Biochemist: The target is the cell wall assembly/cell proliferation coordinating protein KNR4 from Pseudanabaena, possibly just one domain of it.

Target sequence: MILEFSEIHQKMEQIYKDIPEDIQPDCSDLRLKDSKLSSAMLDEIEFNLKVKLPYSFKACILKYDFGDLIFGGIWFGSNQNYAQILIENNHNEKGIWWGSGDRPINYLYIADSDGYVILLNTENEEILAYLRSESWHESTVIAYNFEVFARAAGTLFVQRECSDYEQIKNNVFNTVGYQNNSKFWNEIAE

Starting minibinder sequence: GPSRLERRYAKQRAFADELAKPLTPEQQADLYANFEMIMNDYAKILSDRSIQRALKRRAKELLQ

The two are predicted to dock like this:
């Protein structure tokens, strides 16, 4: 079973408390915090990027602050505004993960890891990943939607030191979909 | 090739080197001790941005 966001929050607070007090102020992205986004800011994302965001994605980013959140190897943002992150990484004038021409209309760069760019397919809610050394056309589906992706990443991060971590990994892999042995999740779970 | 942690270490060492430039030798020793503690003990859970913010804060404190 993958953890609920409330359980991920609780475990991240435990990790945070173990950080030396003199560096804790610099570790805000180690905490799962309330979102700073409004519905108006989501409208601004949709207007600037000419997309319609899936409800599941909007619900997550209205609840939690993904502009200041890192789950170990998965980077959403660090001390930034997530609406601005999305616009900057996906606007034709500011971000070019797709190469030449216009951004593929249904896809948004929403997170990254060492080596991977992570995309949301706004048409079907799927989360995809591709290696930075390759084209986005080589993307593979890594999760059914953003909520499942984020909870899977958070679960692996906060439970990494658990004695039953191998079982936790297997549960996460089964939850995220049909490619249980995907290169992406194996690297994240290391 | 170098592991993810080795690449991160090199990146953060370069960042620390820039912060160290205006510091005295005694202050530099403090900054690098802090850098080593962070990288050895916390690099797996801290982001690159958090590491850099922590190093910058320490450098700023040392200059006062």
């Amino acid at each position: 079973m993958i953890l609920e966001f409330s359980e991920i929050h609780q475990k991240m607070e435990q990790i945070y408390k173990d950080i030396p007090e003199d560096i804790q102020p610099d570790c805000s992205d180690l905490r799962l915090k309330d979102s700073k986004l409004s519905s108006a800011m989501l409208d601004e994302i949709e207007f600037n990027l000419k997309v319609k965001l899936p409800y599941s994605f909007k619900a997550c980013i209205l609840k939690y602050d993904f502009g200041d959140l890192i789950f170990g190897g998965i980077w959403f943002g660090s001390n930034q505004n997530y609406a601005q992150i999305l616009i900057e990484n996906n606007h034709n004038e500011k971000g070019i993960w797709w190469g030449s021409g216009d951004r593929p209309i249904n896809y948004l760069y929403i997170a990254d890891s060492d080596g991977y760019v992570i995309l949301l397919n706004t048409e079907n809610e799927e989360i995809l990943a591709y290696l930075r050394s390759e084209s986005w056309h080589e993307s593979t589906v890594i999760a059914y939607n953003f909520e499942v992706f984020a909870r899977a990443a958070g679960t692996l991060f906060v439970q990494r030191e658990c004695s039953d971590y191998e079982q936790i990994k297997n549960n996460v892999f089964n939850t995220v979909g049909y490619q249980n042995n995907s290169k992406f999740w194996n690297e994240i779970a290391e | 090739g170098p592991s993810r942690l080795e690449r991160r270490y090199a990146k953060q060492r370069a960042f620390a080197d820039e912060l160290a430039k205006p510091l005295t030798p005694e202050q530099q020793a403090d900054l690098y001790a802090n850098f080593e503690m962070i990288m050895n003990d916390y690099a797996k859970i801290l982001s690159d941005r958090s590491i850099q913010r922590a190093l910058k804060r320490r450098a700023k404190e040392l200059l006062q």

Structural biologist: All structures and changes in binding here are computer predictions, not laboratory measurements.

Biochemist: The first trial puts A54R+R57L into the binder. What happens?

Structural biologist: Predicted affinity decreases. In the parent sequence, both positions lie in helix 3, with A54 against the target's I23 and D26, and R57 forming a salt bridge to that aspartate. Leucine cannot pair with an acid, and arginine may crowd position 54, but the variant has no reliable pose to confirm either idea.

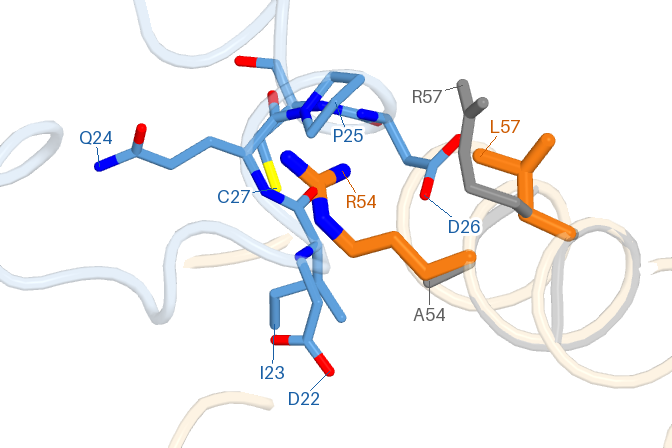
A54R+R57L laid onto the earlier design's pose near target I23 and D26, with old side chains gray, new ones orange and target residues blue. Only one of the repeated predictions is pictured each time, with dashes for its possible hydrogen bonds; the text counts only contacts that most of the models share.

Biochemist: What about R4Q+Y42K?

Structural biologist: It is predicted to bind worse. R4, in helix 1, pairs with the target's D114, while Y42, in helix 2, covers the target's I19 and P20. The replacements remove a charge from one site and an aromatic ring from the other, though where they settle is uncertain.

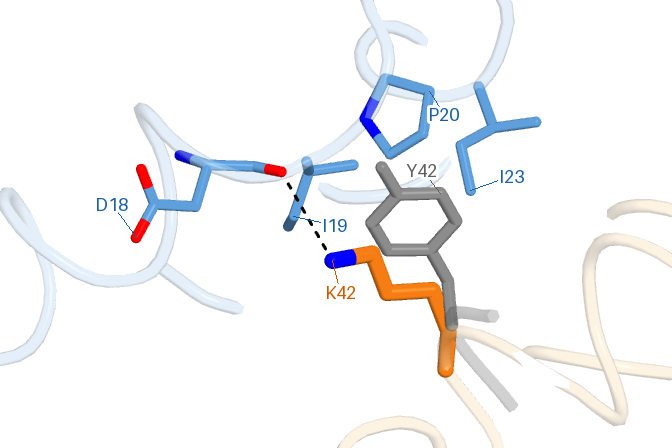
Y42K beside target D18, I19 and P20.

Biochemist: And I45M+S47F?

Structural biologist: The predicted effect is negative. I45, in helix 2, rests on the target's I19 and F157. S47, in the following loop, touches the target's I70 and hydrogen-bonds to its D29. Phenylalanine has no hydroxyl for that bond, but without a trustworthy model I cannot apportion the loss.

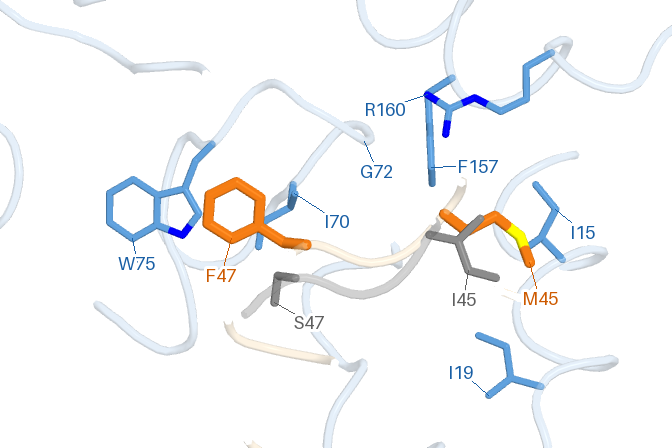
I45M+S47F near target I19, I70 and F157.

Biochemist: How does R4Q+L46F fare?

Structural biologist: I expect a weaker binder. Position 4 again gives up the charge facing target D114, and the loop residue L46, which lies against target C27, becomes bulkier. The ring may fit poorly, although the variant cannot be placed with confidence.

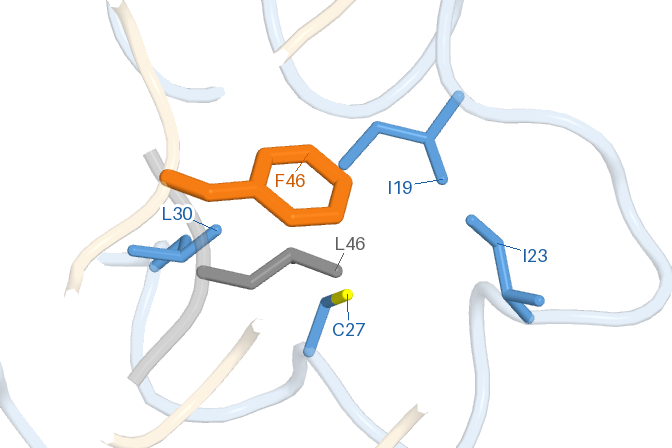
L46F among target I19, I23, C27 and L30.

Biochemist: What comes of R49V+R53L in helix 3?

Structural biologist: Predicted affinity is about the same, so the parent sequence stays. V49 keeps the arginine's contact with target S78 and adds target W75. L53 still touches target D26, but loses the salt bridge to target D29 and the hydrogen bonds to target S78 and the D26 backbone. New nonpolar contact may offset those losses.

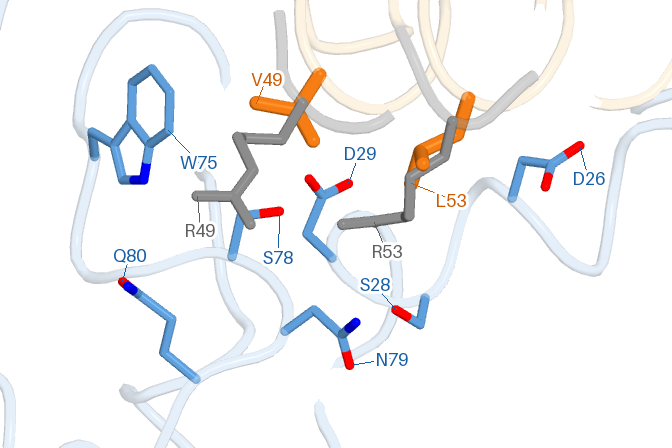
R49V+R53L near target D26, D29, W75 and S78.

Biochemist: And R49G+R57Q?

Structural biologist: Predicted affinity falls. Glycine leaves no side chain to meet target S78 and can loosen a helix, while glutamine cannot form a salt bridge with target D26. Those are chemical inferences, since the pose is unresolved.

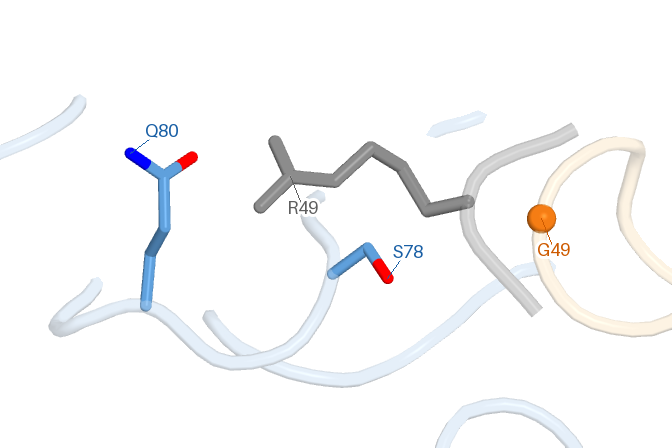
R49G beside target S78 and Q80.

Biochemist: What does R53N+R57P do?

Structural biologist: This pair is predicted to bind worse. It removes the arginines that pair with the target's D29 and D26, and proline could distort helix 3. No dependable structure emerges to show which matters more.

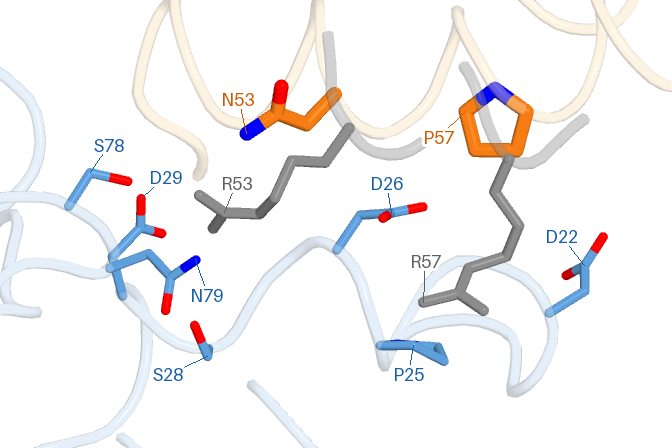
R53N+R57P near target D26, D29 and S78.

Biochemist: Next is R4H+Y42H.

Structural biologist: The predicted effect is neutral, and neither replacement is kept. H4 lies against target D114, with a hydrogen bond in place of the salt bridge. H42 retains target P20 but loses I19. Histidine, both polar and aromatic, seems able to cover part of each job.

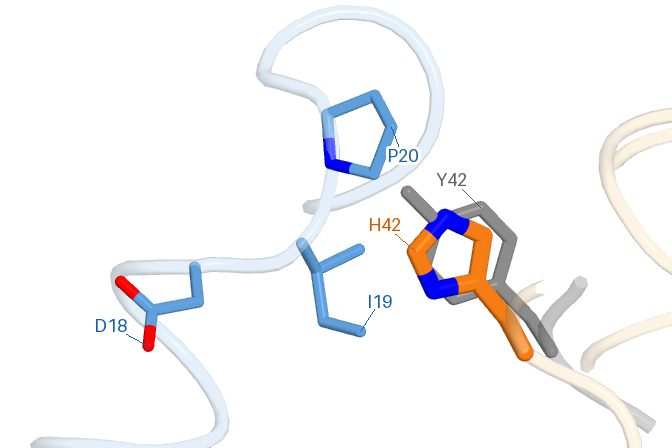
Y42H beside target I19 and P20.

Biochemist: How about G1S+I45W?

Structural biologist: Predicted affinity increases greatly, and this becomes the parent sequence. Neither residue at position 1 makes steady target contact. W45 keeps the isoleucine's contact with target F157 and trades target I19 for I15 and E161. Nearby, binder L46 now meets target I19, and binder K44 forms a salt bridge with target E161. The broad indole probably fills this largely hydrophobic patch better, though the two replacements are not tested separately.

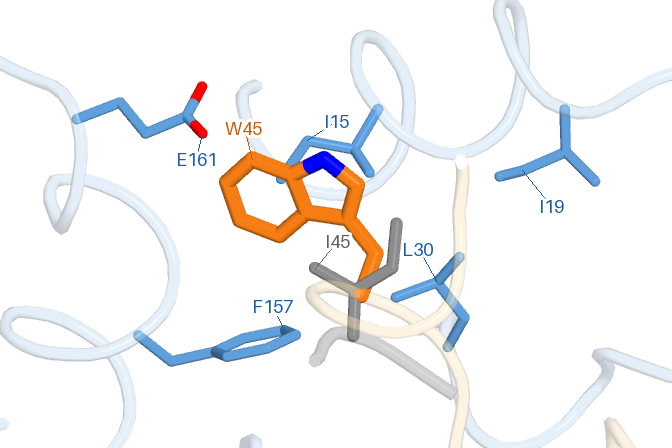
I45W among target I15, I19, F157 and E161.

Biochemist: What follows from M37V+S50K?

Structural biologist: It is expected to be a much weaker binder. M37, in helix 2, touches target I23. S50, in helix 3, sits against target C27 and hydrogen-bonds to target D29 and the D26 backbone. Lysine may be too long for that spot, or valine too short for the other, but the pose is too uncertain to tell.

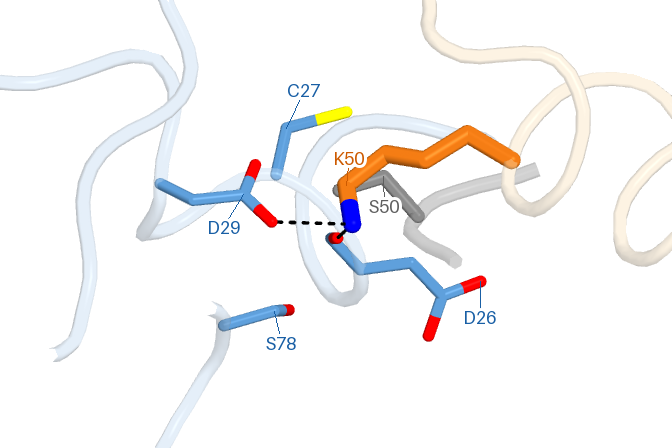
S50K near target D26, C27 and D29.

Biochemist: And Y42K+R53K?

Structural biologist: Predicted affinity decreases sharply. K42 leaves the target's I19 and P20 for a salt bridge with its D18. K53 touches target D26 but loses the arginine's polar bonds. Elsewhere, binder M37, W45 and R57 gain contacts with target P20, V158 and the D22 backbone, respectively, while binder R7 loses its salt bridge to target D114. The gains apparently fall short of the losses.

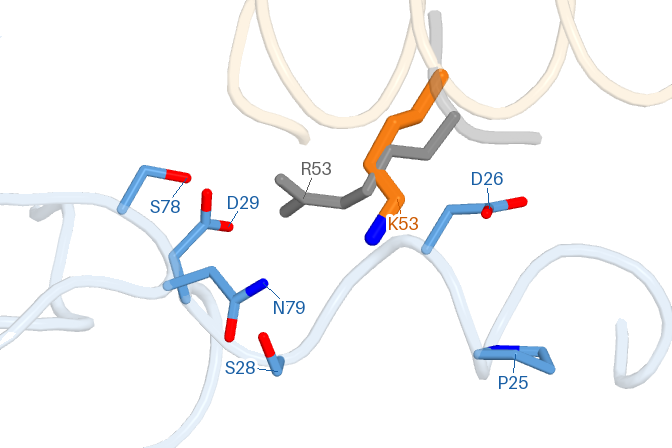
R53K near target D26, D29 and S78.

Biochemist: What is the result of R4N+S50A?

Structural biologist: It is predicted to bind better, so both replacements enter the parent sequence. N4 loses the salt bridge to target D114 and has no steady partner. A50 keeps target C27 but gives up the serine's hydrogen bonds. These contacts do not explain the gain. Alanine may stabilize helix 3, but that is conjecture.

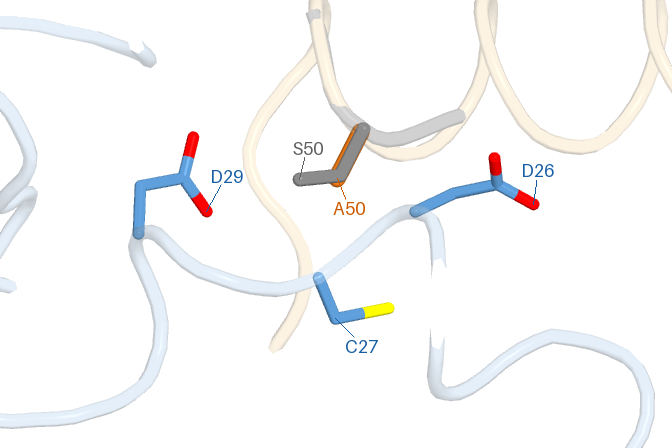
S50A beside target D26, C27 and D29.

Biochemist: Then comes N4R+W45K.

Structural biologist: The predicted effect is strongly negative. The restored R4 lies near the target's R160, a like charge. K45 keeps target I15 but loses F157 and E161. Binder K44 also parts from target E161, and binder Y42 from target I19. A charged, flexible chain is probably a poor substitute for the indole, and repulsion at position 4 may add to the cost.

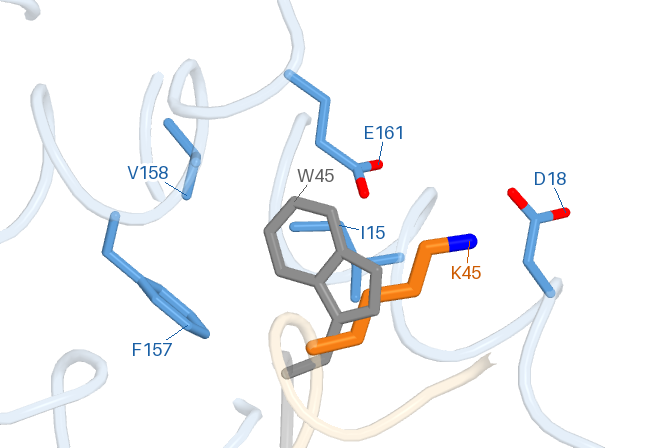
W45K near target I15, F157 and E161.

Biochemist: What about I38M+A54G?

Structural biologist: This variant is predicted to bind far worse. M38, in helix 2, touches target I23 just as the isoleucine does. G54 loses that residue and only grazes target D26. Removing alanine's methyl group may leave a gap and make helix 3 more flexible, though methionine could share the blame.

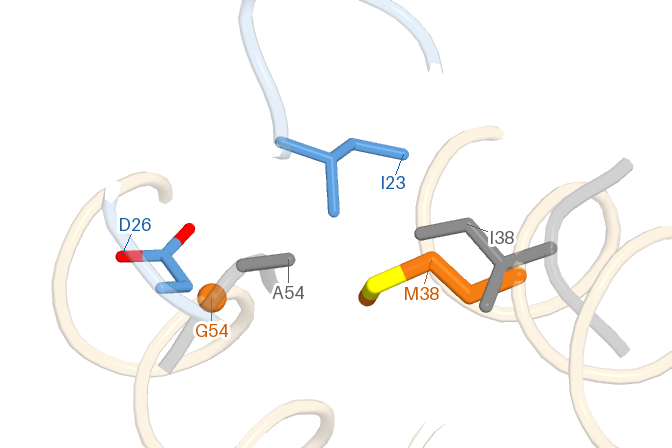
I38M+A54G beside target I23 and D26.

Biochemist: How does R49Y+E61K turn out?

Structural biologist: I expect a stronger binder, and it becomes the parent sequence. Y49 keeps target S78 and also reaches target I70, a nonpolar partner suited to its ring. Position 61, farther along helix 3, has no steady target contact before or after, but binder R58 gains a salt bridge to target D22. Removing E61 might free that arginine or ease repulsion from this acidic surface, so either replacement could contribute.

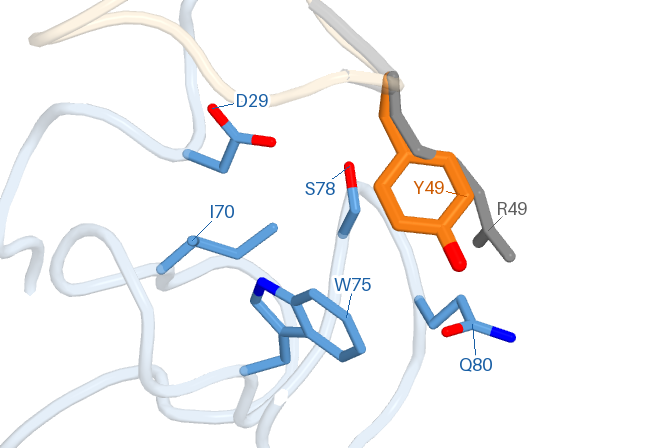
R49Y near target I70, W75 and S78.

Biochemist: And W45F+R53K?

Structural biologist: Predicted affinity decreases. In the current parent sequence, W45 touches target R160 as well as I15, F157 and E161, and the smaller F45 loses R160. K53 again lies against target D26 without the polar bonds. Lysine preserves the charge, but seems unable to bridge partners as arginine's guanidinium group does.

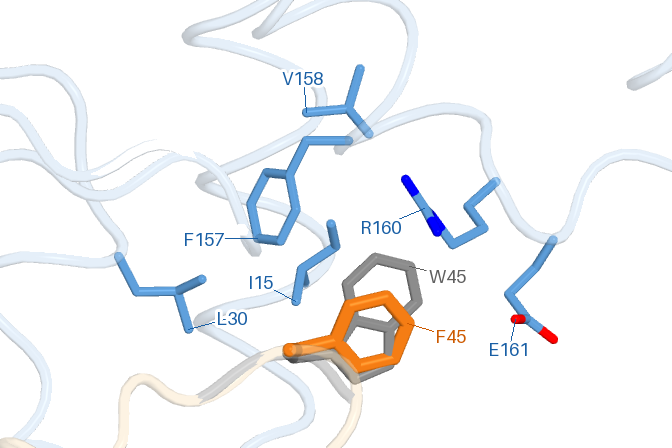
W45F among target I15, F157, R160 and E161.

Biochemist: What happens with S1G+R53Y?

Structural biologist: The predicted effect is negative and large. S1, at the N-terminus, now touches target E190, which glycine only brushes. Y53 stays against target D26 but loses the bonds to its backbone and to target D29 and S78. That loss plausibly matters, although the earlier variant with L53 tolerates it alongside V49.

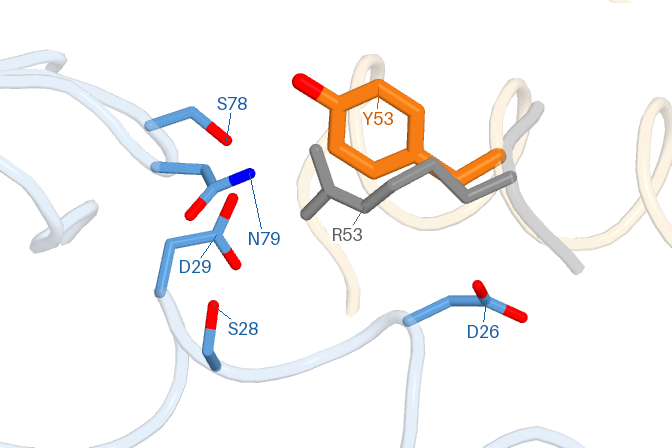
R53Y near target D26, D29 and S78.

Biochemist: Which design is best overall?

Structural biologist: The one carrying G1S+R4N+I45W+R49Y+S50A+E61K. It is predicted to bind far better than the starting design, with a confidently modelled interface.

Final sequence: SPSNLERRYAKQRAFADELAKPLTPEQQADLYANFEMIMNDYAKWLSDYAIQRALKRRAKKLLQ

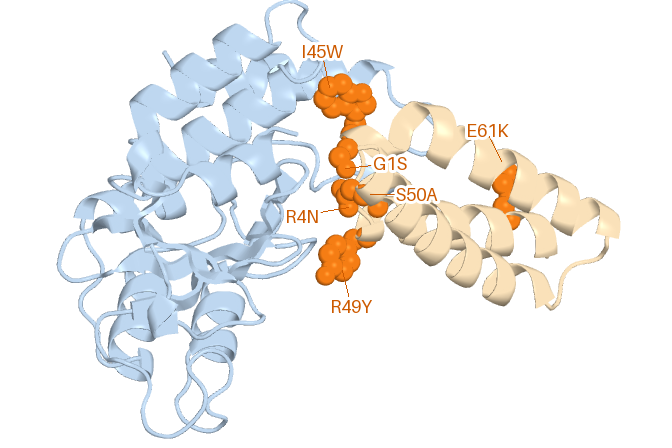
The whole final complex, with the target pale blue, the binder pale orange and side chains that differ from the start shown as orange spheres.

Biochemist: So what does this target want from a binder?

Structural biologist: The predictions favor hydrophobic coverage supported by positive charges. Tryptophan at binder position 45 covers the target's I15, F157, R160 and E161. Binder I38, Y42 and L46 cover the target's I19, P20, I23 and C27, and tyrosine at 49 reaches its I70 and S78. Alanine suits the close approaches at binder positions 50 and 54, while binder S47 supplies a hydrogen bond to target D29.

Basic side chains meet the target's acids: binder R53 pairs with D29, R57 with D26, R58 with D22, K44 with E161 and R7 with D114. The arginine at binder position 4 appears dispensable.

Every trial combines replacements, so the cautions are inferences. The predictions favor avoiding lysine at binder positions 42, 45 and 50, phenylalanine at 46 or 47, glycine or arginine at 54, lysine or tyrosine at 53, and loss of the positive charge at 57.